# Reshaping an antibody Fv against a bacterial mRNA interferase

The target, a bacterial mRNA interferase: MNKPNRNPGQSPSPKRGEIYWVNLDPTVGSEIRKTRPCVVVSLTVINERRRTIVVVPLSSAGTPRPPLVIAIPSAGPGRTARIDQIRSVDKARLAKPHGMLDHADLNTVEHALRTVLGL

The starting Fv, numbered sequentially along each chain: VH: EVQLVQSGAEVKKPGESLKISCKGSGYTSTYIIIGWVRQMPGKGLEWMGDIDLQRGTTTYSEKFKVQVTISADKSISTAYLQWSSLKASDTAMYYCARQYVKRYGISVYLFDYWGQGTLVTVSS VL: DIVMTQTPLSLSVTPGQPASISCRSSQSIDDSDEMTFFHWYLQKPGQSPQLLIYKISNRASGVPDRFSGSGSGTDFTLKISRVEAEDVGVYYCSQVRGILHTFGQGTKVEIK

Predicted starting complex, target first:
């Protein structure tokens, strides 16, 4: 394991369901780029033990097209999650905290992920 | 009640270093972002950057990112603004302000609480 | 780089009369895939700034209903239906585009 021990007093790791601005650059092709809001979908206990977390980018535009683009109204009007853009990111990519999905929206994201991934 | 108390006025010479502070109290959430805003004499407000007190992550205005350093000490709920070498053009009032991050929904990053300001005067 | 341009820069108003302040953004808040928010602040003489209107049209706590905000795209307006002596100060518009803040240059409101 290449990650050093965390310093005392460091902030807690991101929790499943939390939304952060995440720097997604650099990218290639049709990968979602720039700094964007992303919901943390990896389990909180795993996030606490690793440098990387798994996120799904959010978009403020676009028509829902389940299972790839799903509505998540607790993240704001017209907000969608881009399920096919699920991504592992290092915690260093995280910028400002933005909020948290409610339980219903997080369940919707979970269901869409299972569908897209064939699980 | 949220309160932001800034360090006192400073009179400095060009080339000197300086670190000013913004100590918060009354926070009911662990998700607090503190922004720094400059107001030059007779001028408007300029956002310089901010810091997430919990994670220590900073965001800078492009204009200020090579001019100042923003830092924090989470254990005493204090944010800092620091210059390594002051210039006369750094003479200004400096405010800190809080951005509340919602637990649920989206944060709109409004500055809802402001410190009293720290006047920094840099003159030869 | 976003520029927020306020007009007028200075405004003298007879007490009880309306006032209107415009703010123009160099880029539309509607044309980006980034989240963008628009706010108004008031700095009364000798005081720190205070939040006045958030998300274009929502009054902050304790703000009288004589203050209203509107706008879309690049153009935003703050209106005071009847200016009172306590309303003097400098009004700033503000945009948050993604994680970056920009202020307008300010509009000074005075009583004639």

Every structure and binding outcome here is a computational prediction, and none comes from an experiment.

## Mutant 1

Heavy S107R + light M35F ranks far below the starting design, which remains the template. Heavy Ser107 normally hydrogen-bonds to the main chain of target His98, while light Met35 rests against target Trp21, Pro37, Arg79 and His98. The mutant cannot be placed reliably on the target. Arginine may be too large for that close backbone pairing, although the swaps are not separated here.

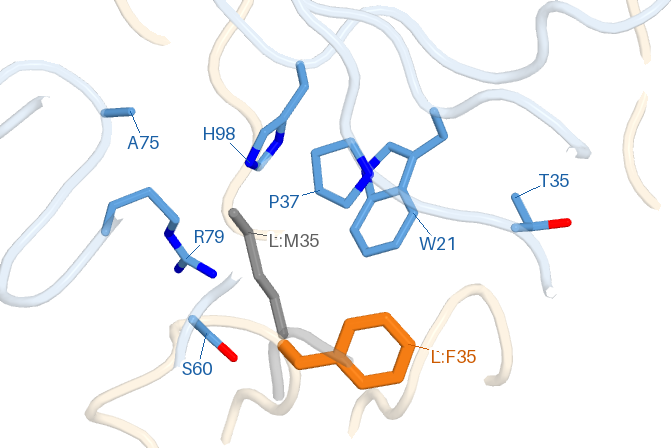
Light M35F overlaid on the template's pose, with the old side chain gray, the new one orange and target residues, including Trp21, Pro37 and Arg79, blue. In every panel, a dashed line is a polar contact in that particular model; only those that persist from model to model count as bonds in the text.

## Mutant 2

Heavy D52F + light M35F is predicted to bind more tightly and becomes the template. Heavy Phe52 keeps the aspartate's contact with target Pro97, offering that ring a nonpolar partner. Light Phe35 retains target Trp21, Pro37 and Arg79, and trades His98 for Ser59 and Ser60. Heavy Lys74 and Gln99 also gain hydrogen bonds to the target's Gln10 backbone and Lys96, respectively. Either swap could be responsible, but this result points to heavy S107R as the likely problem in mutant 1.

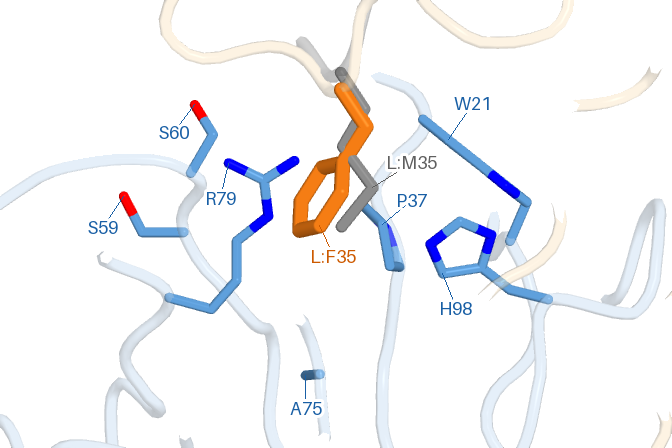
Light M35F beside target Trp21, Pro37, Ser59, Ser60 and Arg79.

## Mutant 3

Heavy R103E + light I99W underperforms the template in silico and is dropped. Heavy position 103 only grazes the target with either charge. Light Trp99 keeps the isoleucine's contacts with target Trp21 and Lys96 and adds Thr35, but light Asp33 loses its salt bridge to target Arg36 and its hydrogen bond to Ser59. The bulky indole may be unsettling the neighbouring loop.

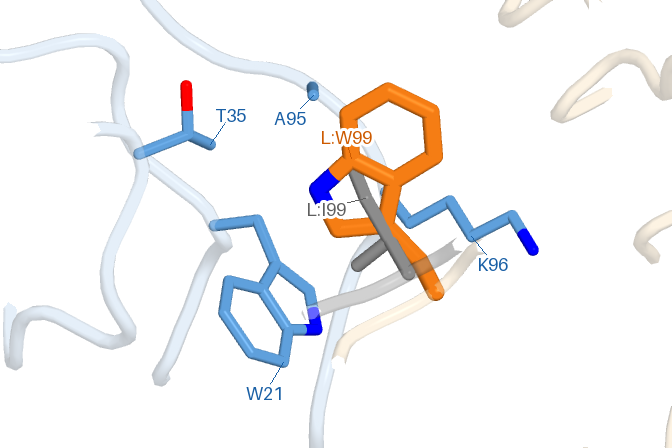
Light I99W with target Trp21, Thr35 and Lys96.

## Mutant 4

Heavy D50E + heavy I106T ranks about level, so the template stays. Heavy Glu50 preserves the salt bridge to target Lys96, suggesting that a longer acid fits. Heavy Ile106 lies against target Ala75 and His98, whereas the smaller, polar threonine only skims Ala75 through Pro77. That packing seems dispensable, unless the other swap compensates.

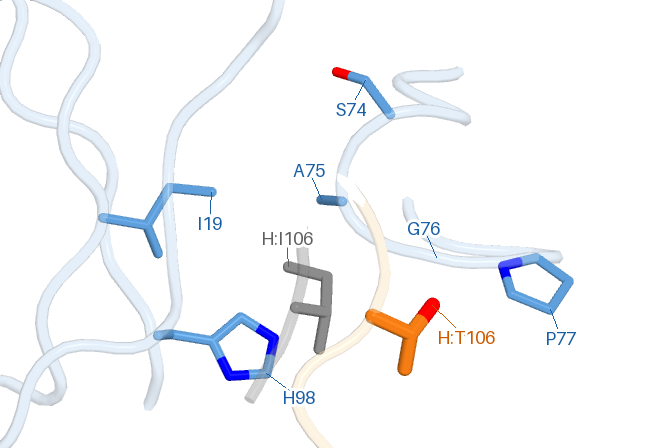
Heavy I106T near target Ala75, Gly76, Pro77 and His98.

## Mutant 5

With heavy R103F + light I99L, predicted binding is essentially unchanged, and neither swap is kept. Heavy Phe103 only brushes target Met100, remaining as peripheral as the arginine. Light Leu99 covers target Trp21 and Lys96 as its isomer did, although its backbone hydrogen bond to Lys96 is missing.

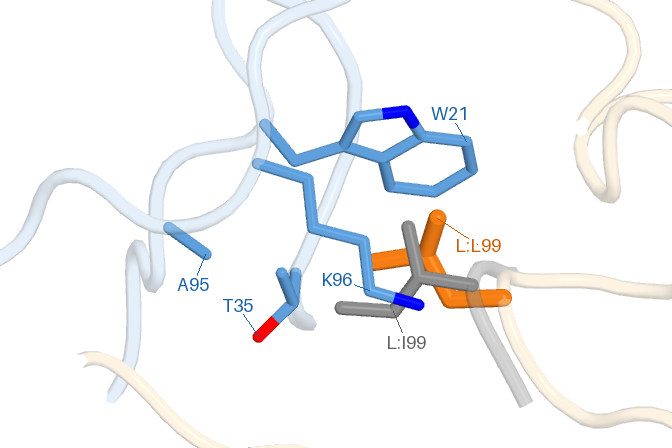
Light I99L alongside target Trp21 and Lys96.

## Mutant 6

Heavy Y31D + light F35I is predicted to bind far more weakly and is discarded. In the template, heavy Tyr31 hydrogen-bonds to target Glu18 and leans on Pro97, so aspartate would bring one acid toward another. Isoleucine meanwhile removes the light-chain ring over target Trp21 and Pro37. Either could hurt, but the mutant yields no dependable complex to inspect.

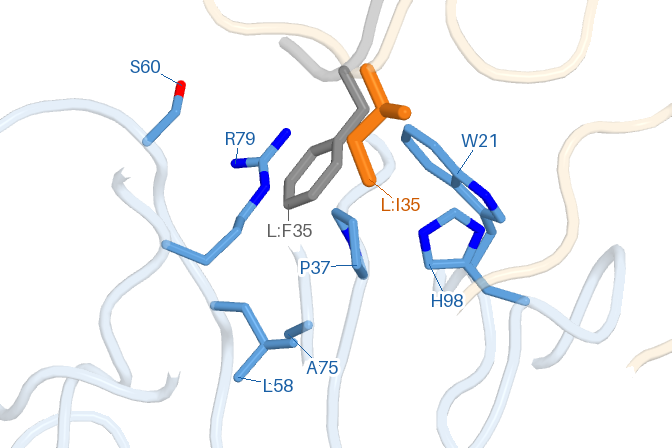
Light F35I with target Trp21, Pro37 and Arg79.

## Mutant 7

Heavy Y31T + heavy R55K + heavy Y104V ranks lower, leaving the template in place. Heavy Thr31 still meets target Pro97 but no longer bonds to Glu18. Heavy Lys55 touches target Ser11 in place of the arginine's hydrogen bond to the Pro12 backbone, and heavy Val104 contacts target Asp102 instead of Met100. Losing the Glu18 bond is a plausible cost, though the swaps cannot be disentangled.

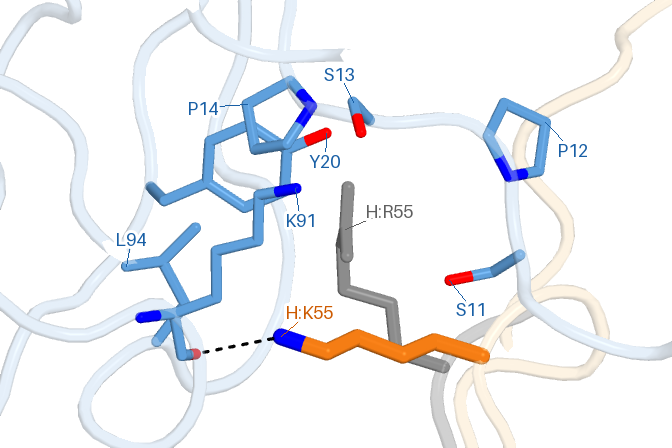
Heavy R55K near target Ser11, Pro12 and Tyr20.

## Mutant 8

Heavy R55I + heavy V101N + light F35Y roughly matches the template in silico and is not adopted. Heavy Ile55 exchanges the bond to target Pro12 for packing against Lys91 and Leu94, while heavy Asn101 gives up the valine's contact with target Pro97. Light Tyr35 stays over target Trp21 and Pro37 and adds a hydrogen bond to the Ala75 backbone. Gains and losses may cancel.

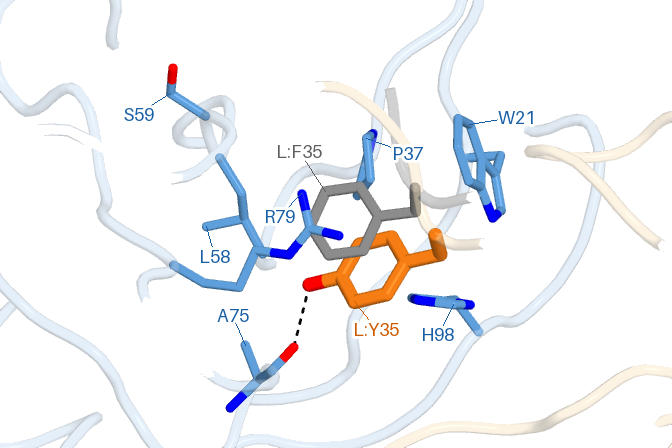
Light F35Y among target Trp21, Pro37, Ala75 and Arg79.

## Mutant 9

Predicted binding weakens with heavy I106L + light I99F, so the template stands. Heavy Leu106 adds target Ile19 to the existing Ala75 and His98 contacts, and light Phe99 extends beyond target Trp21 and Lys96 to Thr35 and Ala95. However, light Asp33 loses its hydrogen bonds to target Ser59 and Ser60. As in mutant 3, an aromatic at light 99 touches more of the target within a lower-ranked design.

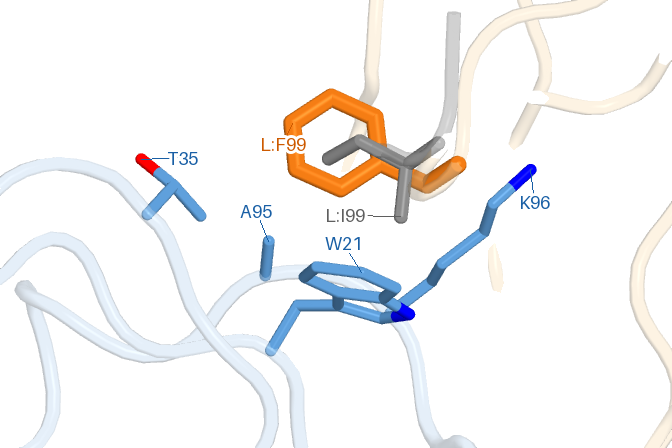
Light I99F beside target Trp21, Thr35, Ala95 and Lys96.

## Mutant 10

Heavy R55I + light F35A + light H101Q comes out about even in the ranking and is set aside. Heavy Ile55 leaves target Pro12 for Leu94, and light Gln101 loses a marginal contact with target Lys96. Light Ala35 scarcely reaches the surface that phenylalanine covered. New contacts from heavy Phe52 to target Tyr20 and heavy Thr57 to target Leu94 may compensate, but the ring is evidently not essential here.

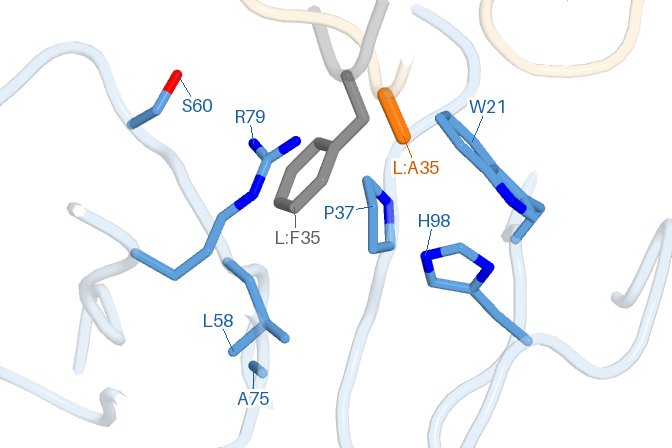
Light F35A with target Trp21, Arg79 and His98.

## Mutant 11

Heavy F52H + light F35L underperforms badly in silico and goes no further. Histidine puts a more polar ring where heavy Phe52 met target Pro97, and leucine replaces the flat face over target Trp21 and Pro37. No trustworthy binding mode emerges. Since even alanine is tolerated at light 35 in mutant 10, suspicion falls on heavy F52H, although a branched side chain at light 35 could also fit poorly.

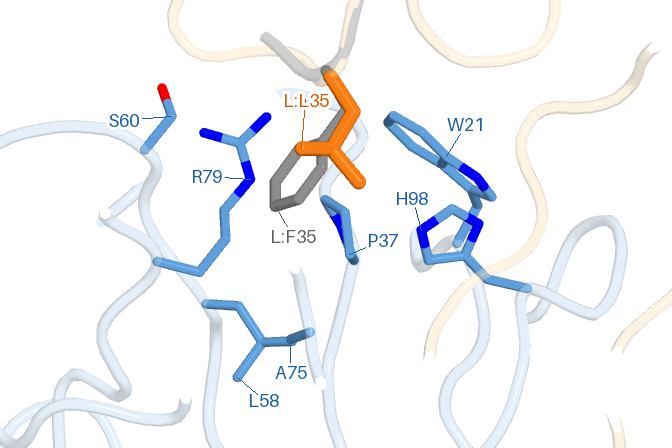
Light F35L near target Trp21, Pro37 and Arg79.

## Mutant 12

Heavy I106L + light G98M ranks below the template and is dropped. Heavy Leu106 keeps target His98 but loses Ala75, while light Met98 presses against target Trp21, which glycine hardly reached. Both mutants carrying heavy I106L have ranked lower, so leucine may suit this site poorly. Its contacts differ between them, however, and offer no clear explanation.

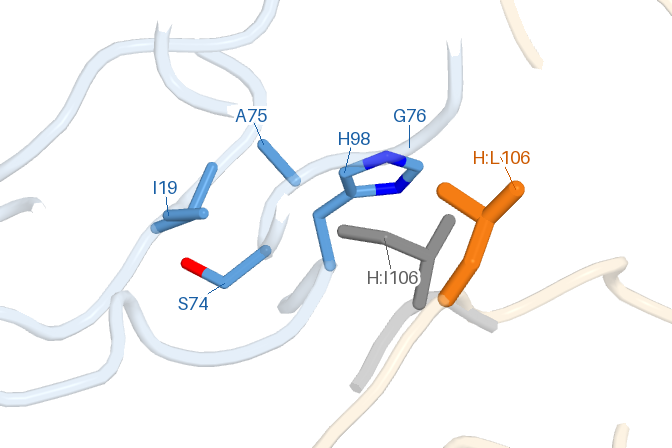
Heavy I106L with target Ile19, Ala75 and His98.

## Mutant 13

Much weaker binding is predicted for heavy D50Q + heavy Y109W, and the template is retained. Glutamine removes the charge with which heavy Asp50 pairs with target Lys96. Heavy Tyr109 hydrogen-bonds to target Trp21, His98 and the Pro97 backbone, a network that tryptophan, larger and lacking the hydroxyl, is unlikely to reproduce. The mutant has no well-defined placement, and either loss could be to blame.

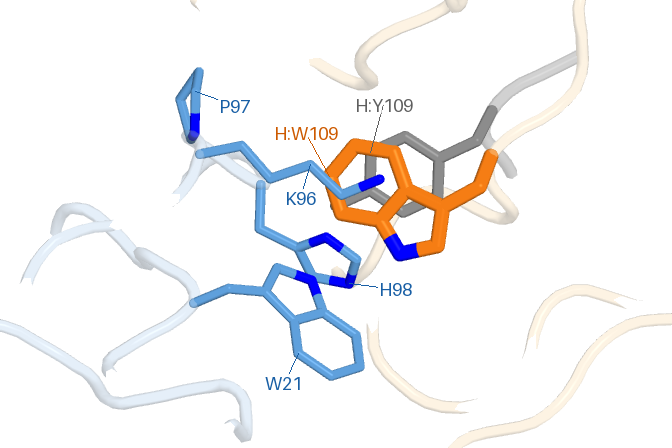
Heavy Y109W among target Trp21, Lys96, Pro97 and His98.

## Mutant 14

Heavy D50W + heavy T59F underperforms in silico and is not kept. Heavy Trp50 lies against target Ala95 and Lys96 but cannot form the aspartate's salt bridge, and heavy Phe59 loses the threonine's faint contact with both. The hydrogen bonds from heavy Gln99 and light Ile99 to target Lys96 disappear too. Packing seems a poor substitute for polar partners around this lysine.

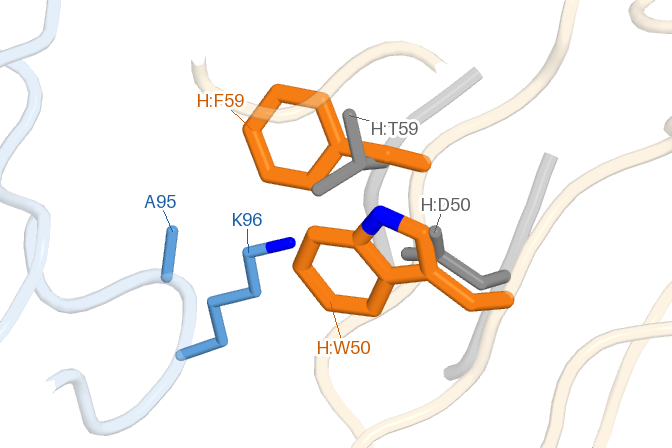
Heavy D50W + heavy T59F beside target Ala95 and Lys96.

## Mutant 15

Heavy R103E + light F35P + light F37Y ranks on a par with the template, which stays. Light Pro35 keeps target Trp21, Pro37 and Arg79, exchanging Ser59 and Ser60 for His98. Heavy Glu103 remains peripheral, and light Tyr37 just comes within reach of target His98. The tolerance of heavy R103E here makes light I99W the likelier liability in mutant 3.

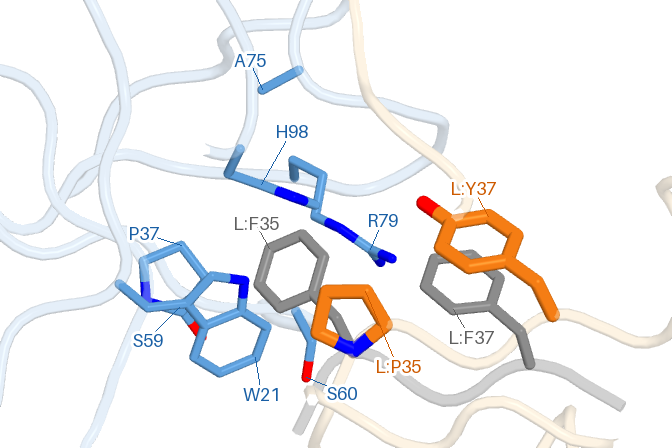
Light F35P + light F37Y with target Trp21, Pro37, Arg79 and His98.

## Mutant 16

Heavy I32T + heavy G105T + light I99L outperforms the template in silico and replaces it. Heavy position 32 has no persistent target contact before or after, and heavy Thr105, like the glycine, only skirts target His98 and Gly99. Light Leu99 sits on target Trp21 and Lys96 without the backbone bond, as in the neutral mutant 5. Elsewhere, heavy Phe52, Arg55 and Thr57 gain packing on target Lys96, Leu94 and Ala95, while heavy Gln99 and Ser107 each lose a hydrogen bond. These contacts do not readily explain the gain; the threonines may act through loop shape.

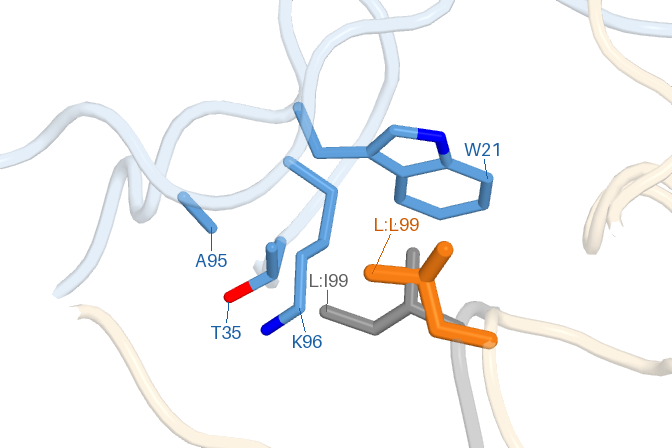
Light I99L near target Trp21, Thr35 and Lys96.

## Mutant 17

Heavy R103F + heavy I106G is predicted to bind more tightly than the new template, and both swaps are kept. Heavy Phe103 settles against target Gly99 and Met100, where arginine made only glancing contact. Heavy Gly106 gives up the isoleucine's packing on target Ala75, His98 and Gly99, while heavy Tyr104 gains a main-chain hydrogen bond with target Met100 and contact with Leu101. Because heavy R103F brought no evident benefit in mutant 5, the flexible glycine or the inherited threonines may help the loop seat the ring.

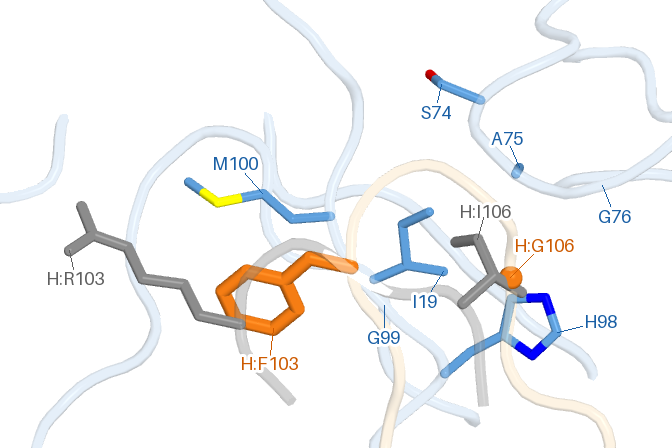
Heavy R103F + heavy I106G beside target Ala75, His98, Gly99 and Met100.

## What the target wants from a binder

Mutant 17 is the best design overall, ranking far above the start with a confidently modelled interface. It carries heavy I32T + D52F + R103F + G105T + I106G and light M35F + I99L.

Its sequence: VH: EVQLVQSGAEVKKPGESLKISCKGSGYTSTYTIIGWVRQMPGKGLEWMGDIFLQRGTTTYSEKFKVQVTISADKSISTAYLQWSSLKASDTAMYYCARQYVKFYTGSVYLFDYWGQGTLVTVSS VL: DIVMTQTPLSLSVTPGQPASISCRSSQSIDDSDEFTFFHWYLQKPGQSPQLLIYKISNRASGVPDRFSGSGSGTDFTLKISRVEAEDVGVYYCSQVRGLLHTFGQGTKVEIK

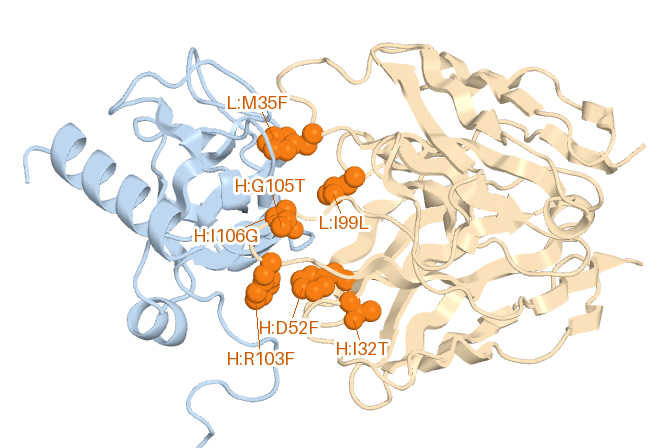
The whole final complex, with the target pale blue, the binder pale orange and side chains that differ from the start as orange spheres.

The predictions favor a heavy CDR3 that pairs main chains with the target's His98 to Met100 strand, through heavy Ser107 and Tyr104. In the final model, heavy Thr105 also makes a backbone bond with target Ser74. The preferred loop has a small residue at heavy 107, tyrosine at heavy 109 to bond with target Trp21 and His98, and heavy Phe103 together with Gly106.

Next to that strand, the models favor an acid at heavy 50 for target Lys96, phenylalanine at heavy 52 for target Pro97 and Tyr20, and tyrosine at heavy 31 for target Glu18. Target Trp21 is best served by isoleucine or leucine at light 99, alongside light Phe35, although tyrosine, proline and alanine at light 35 hold level in combination with other swaps. Light Asp33 and Glu34 complete the interface with salt bridges to target Arg36 and Lys34.

The predictions argue against bulk at heavy 107 or 109, losing the charge at heavy 50, replacing heavy Tyr31, histidine at heavy 52, leucine at heavy 106, aromatics at light 99 and possibly isoleucine or leucine at light 35. Every mutant combines swaps, so each of these preferences remains an inference.